Side-chain substitutions in a minibinder against an HNH nuclease domain-containing protein

The target was an HNH nuclease domain-containing protein.

Target sequence: MTPLLPTPDHYLQNLITMTSPEAKRLWRRAIKEHFNCQCVYCGETYELQELTLDHVRPKCYGGEDLTSNLVPSCWKCNQAKGSSNWLSWMRATFGITPREDLILSHIN

Starting binder sequence: SERARRGRRFLRRLVALMRRATLRMLEIAREYPPREAVRRIRRLAREVIEEVHRRMRERPELSPRVRRIARALILFFERLVFFRFIAQHR

In silico complex, binder last:
Amino acid sequence: MTPLLPTPDHYLQNLITMTSPEAKRLWRRAIKEHFNCQCVYCGETYELQELTLDHVRPKCYGGEDLTSNLVPSCWKCNQAKGSSNWLSWMRATFGITPREDLILSHIN
Amino acid sequence: SERARRGRRFLRRLVALMRRATLRMLEIAREYPPREAVRRIRRLAREVIEEVHRRMRERPELSPRVRRIARALILFFERLVFFRFIAQHR
């Protein structure tokens, strides 16, 4: 669990805590676990260390390092998608799948 | 300097906005079933982030340093919301 203090009186301290390398590591792990350690694109389950966090909107197109723009991806899907539009690429690669809705729910 | 003081005041106001939103999110978490609470909390977080971006656009005179700190605040606010309210609901 995160080292965040529970009350609003600790809000600034909680923000400071979120700047630590430990908090960043836990945050990235929490994203992967939120998706059950599955690549959102191919749907396969991986170990935590086998998953990367992919920018749904690529950084070169202004995508930010926000939770709402980061999803777990295996290396193969991450490389194949590259900077392509995620929905167009995903449909071309896998057809229409229910995983699209999981991604849409996360980024909205 | 006056510029530095204006920058610090701007940043303090962003923190105050984010703190108020966090307080409202605590109320939402108590008022609604988990899935509805998460939906409302996600919406509020998006609205806060959009408001911060709007305030930055309204103040083109803000220094690059102040803008960099404001963007870092957005990042950490969004992470805090995720940790506190979203990742713990299954």

All structures and outcomes described here came from computed predictions, and none was measured.

1. The first trial made the substitution L80I in helix 3 of the binder, and predicted binding was about unchanged. Leucine had rested against the target's L4 and Y11, whereas isoleucine met only Y11 and the binder sat in a different pose. Moving the side-chain branch brought no advantage, so the starting design remained the running best.

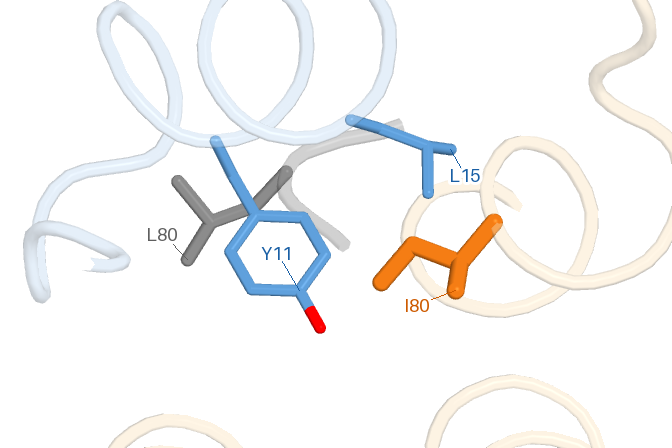
L80I with the old binder laid onto the new pose, showing the old side chain in gray, the new one in orange and target residues Y11 and L15 in blue. Dashes in these pictures mark polar contacts in a single prediction; the description keeps to bonds found in a majority of the models.

2. R79P, also in helix 3, was predicted to impair binding severely. Arginine had lain against the target's M18 and W27, but the proline variant could not be placed reliably. Proline lacks both arginine's reach and the backbone NH that a helix uses for hydrogen bonding, and either loss could have mattered. R79 stayed.

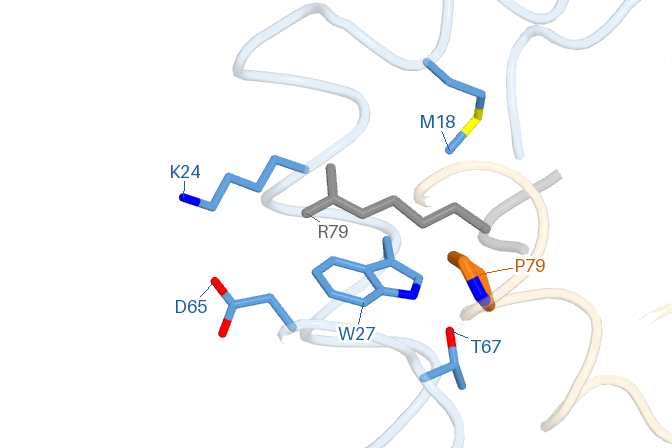
R79P laid onto the earlier design's pose, near target residues M18, K24 and W27.

3. A large predicted impairment of binding followed F82M in helix 3. The phenylalanine ring had contacted the target's A30, I31, H34 and T67, and no dependable pose emerged with methionine. A flexible hydrophobic chain apparently could not stand in for a broad, rigid ring, and F82 was retained.

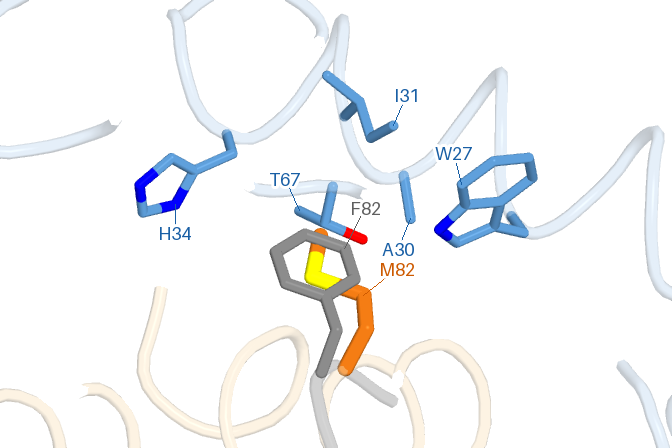
F82M among target residues W27, A30, I31, H34 and T67.

4. R79K was predicted to impair binding and was set aside. Arginine's contacts with the target's M18 and W27 gave way to an uncertain pose. Since lysine is also positive, the result suggested that arginine's length or its flat guanidinium group mattered beyond charge.

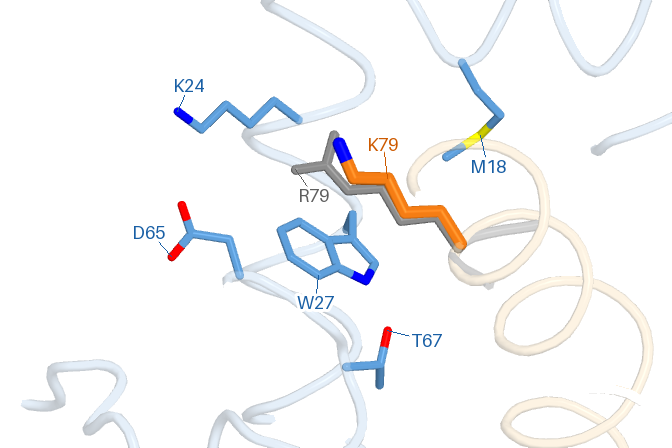
R79K near target residues M18, K24 and W27.

5. E78D, in helix 3, was predicted to improve binding greatly. Aspartate kept the packing against the target's L66 and T67 and the hydrogen bonds to T67, giving up the bond to the S68 backbone. Elsewhere, binder I49 met target L66, binder H53 hydrogen-bonded to target E64, and binder R79 reached target K24. The shorter acid may have let the helices settle closer to the target. This variant became the running best.

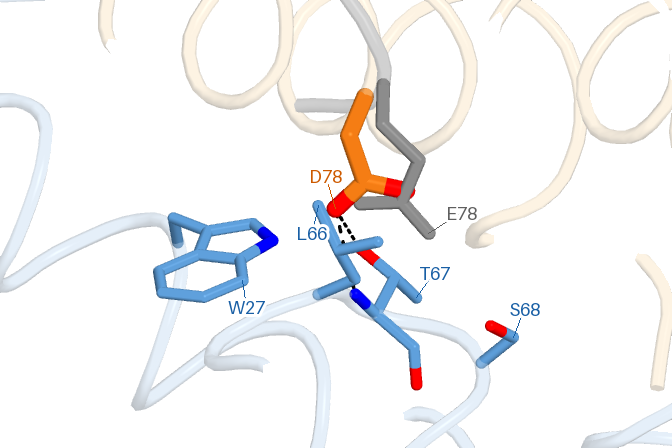
E78D beside target residues W27, L66, T67 and S68.

6. With R42K in helix 2, predicted binding improved. Arginine had hydrogen-bonded to the backbone of the target's H106, while lysine bonded to that of S105. The shorter donor perhaps fitted this end of the target helix more comfortably, and the substitution was carried forward.

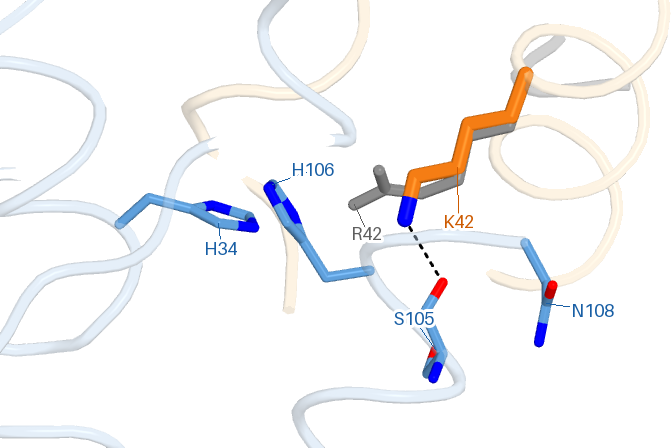
R42K near target residues H34, S105, H106 and N108.

7. F83L, in helix 3, was predicted to improve binding and joined the running best. Phenylalanine had touched the target's M1, M18, L26 and W27, of which leucine kept M1 and W27. Binder L80 now reached target M18 and binder I74 met target L66, although binder R79 came near the like charge of target K24. A smaller hydrophobic residue plausibly left its neighbours room to pack.

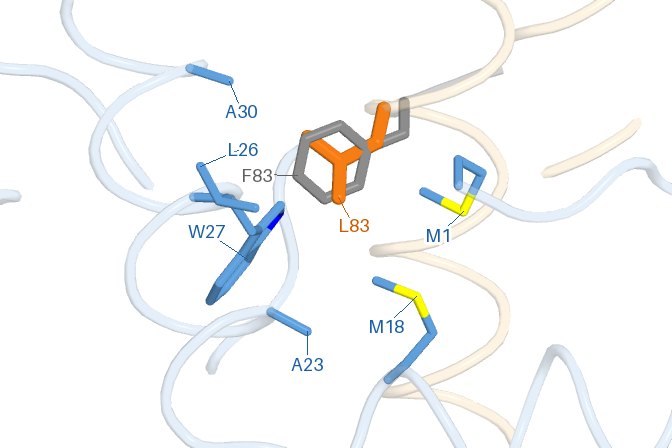
F83L among target residues M1, M18, L26 and W27.

8. T22Y, in helix 1, made little difference to predicted binding. Threonine had contacted the target's L4 and Y11 and hydrogen-bonded to Y11, whereas tyrosine only leaned on Y11. Binder M18 also lost its contacts with that residue, while binder L23 and L26 reached target P8. Gains and losses seemed to cancel, and T22 stayed.

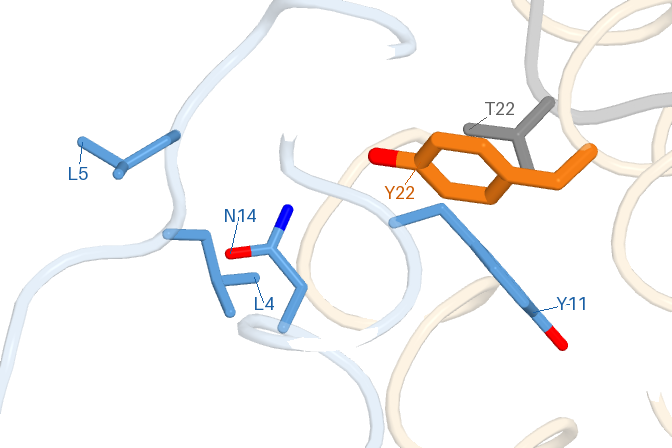
T22Y beside target residues L4, L5, Y11 and N14.

9. The charge reversal E31R in helix 1 left predicted binding about the same. Neither side chain made lasting contact with the target, which probably explained the indifference. The running best was unchanged.

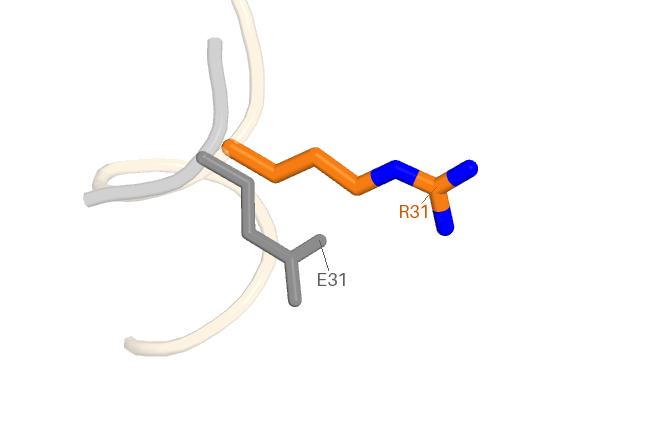
E31R, with no target residue close enough to be drawn.

10. R79E was predicted to impair binding. Glutamate still lay against the target's M18 and W27, and it replaced the like-charge pairing with target K24 by a salt bridge. However, the hydrogen bond to the target's M18 backbone disappeared, as did those from binder M18 and T22 to target Y11. The salt bridge and some new packing elsewhere apparently did not repay these losses, so arginine was kept.

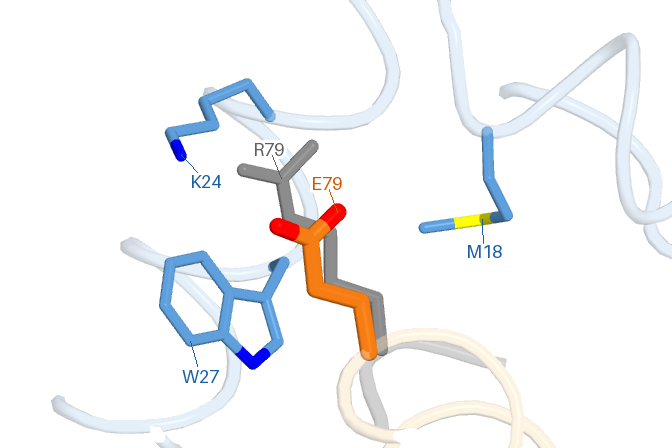
R79E beside target residues M18, K24 and W27.

11. Predicted binding held roughly steady with I49V in helix 2. Isoleucine had rested on the target's L66, which the shorter valine only grazed. That contact seemed to contribute little, and the substitution was not adopted.

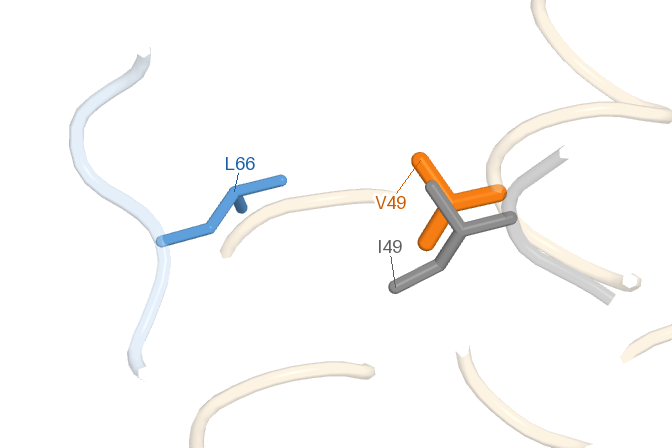
I49V near target residue L66.

12. T22F had no clear effect on predicted binding. Phenylalanine stayed against the target's Y11 but lacked threonine's hydrogen bond to it and its contact with target L4. As with tyrosine, binder L23 and L26 reached target P8 and binder L80 reached target N14, perhaps in compensation. The running best retained T22.

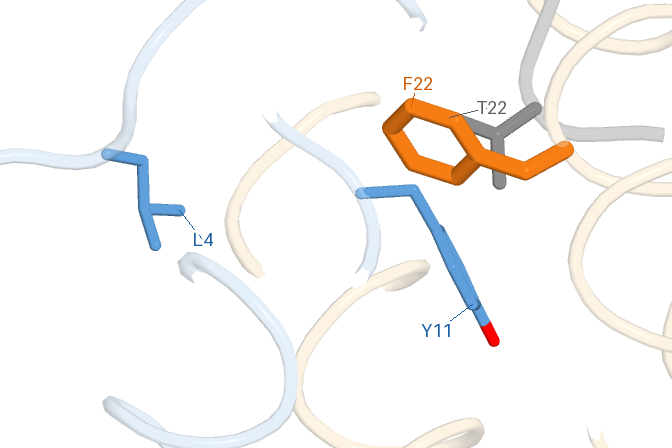
T22F beside target residues L4 and Y11.

13. F82Q was predicted to impair binding sharply and was discarded. The ring had sat among the target's W27, A30, I31, H34 and T67, but glutamine found no stable partner. The pose moved, and helix 1 lost contacts with target L4 and Y11. Together with F82M, this suggested that the largely nonpolar site needed the ring's shape as well as its hydrophobicity.

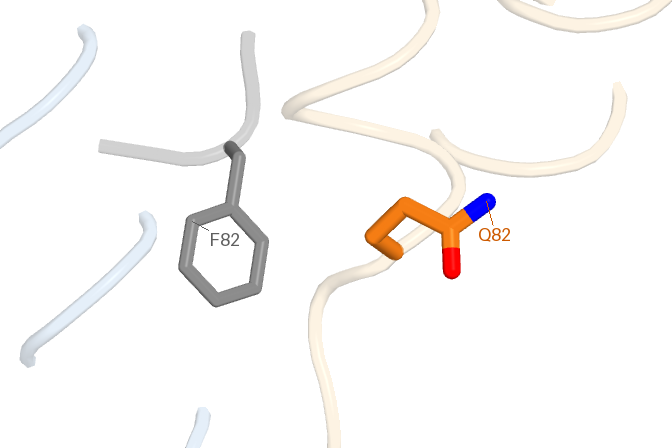
F82Q with the old binder laid onto the new pose and no target residue close enough to be drawn.

14. For D78L, the prediction was a large impairment of binding. Aspartate had touched the target's L66 and hydrogen-bonded to both the side chain and backbone of target T67, whereas the leucine variant had no trustworthy placement. Leucine is similarly branched, but its side chain cannot accept hydrogen bonds as both acids had done, which was the likely cause. D78 remained.

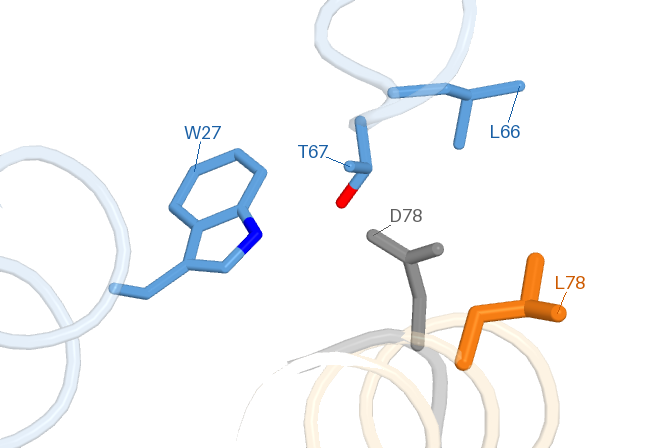
D78L beside target residues W27, L66 and T67.

15. F76G, in helix 3, was predicted to improve binding and entered the running best. Phenylalanine had covered the target's L15, M18 and T19, which glycine scarcely reached. Binder L73 gained contact with target L15, but some packing by binder T22, I74 and L75 was lost. The contacts did not readily explain the gain, though removing the ring may have relieved crowding.

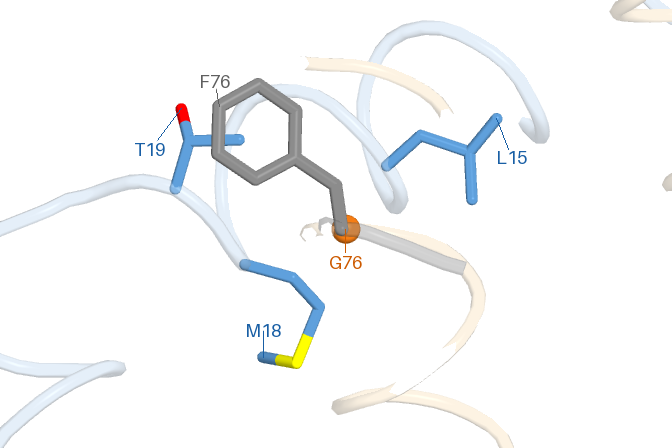
F76G near target residues L15, M18 and T19.

16. F77S, in helix 3, was predicted to impair binding heavily and was not kept. Phenylalanine had only brushed the target's Y11 and L15, and serine only brushed L12. Nevertheless, the pose shifted, and hydrogen bonds from binder K42 to target S105 and from binder H89 to target H34 were lost. The ring may have acted indirectly, by supporting the arrangement of the binder's helices.

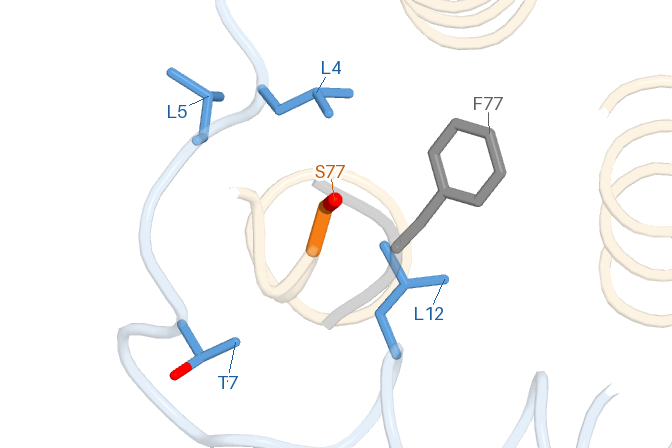
F77S with the old binder laid onto the new pose, near target residues L4, L5, T7 and L12.

The overall best design combined E78D, R42K, F83L and F76G. Its interface was modelled with confidence, and it was predicted to bind far better than the starting design.

Final binder sequence: SERARRGRRFLRRLVALMRRATLRMLEIAREYPPREAVRRIKRLAREVIEEVHRRMRERPELSPRVRRIARALILGFDRLVFLRFIAQHR

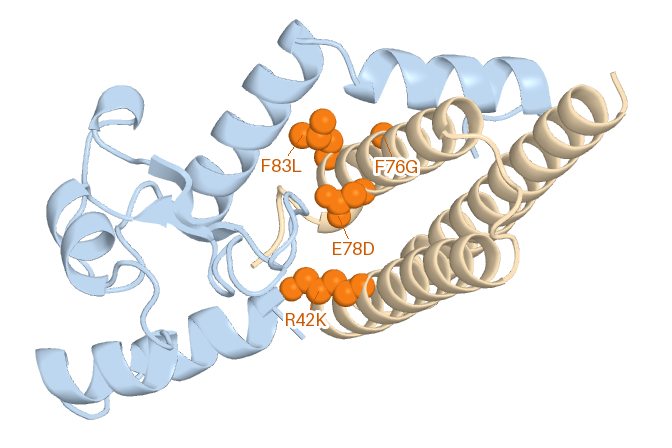
The whole final complex, with the target in pale blue, the binder in pale orange and the side chains that differ from the start as orange spheres.

The predictions favored an interface centred on binder helix 3. Position 82 did best with phenylalanine, set among the target's W27, A30, I31 and H34. Position 78 called for a short acid that could hydrogen-bond to target T67, and position 79 for arginine against target M18, K24 and W27. Nearby, less bulk was preferred, with leucine at 83 and glycine at 76, while position 77 favored phenylalanine over serine despite little direct contact.

On binder helix 2, the predictions preferred lysine at 42, bonded to the target's S105 backbone, and accepted isoleucine or valine at 49. Helix 1 covered the target's Y11, where threonine or an aromatic residue at binder position 22 served about equally. The substitutions to avoid, by these predictions, were methionine or glutamine at 82, leucine at 78, serine at 77, and proline, lysine or glutamate at 79.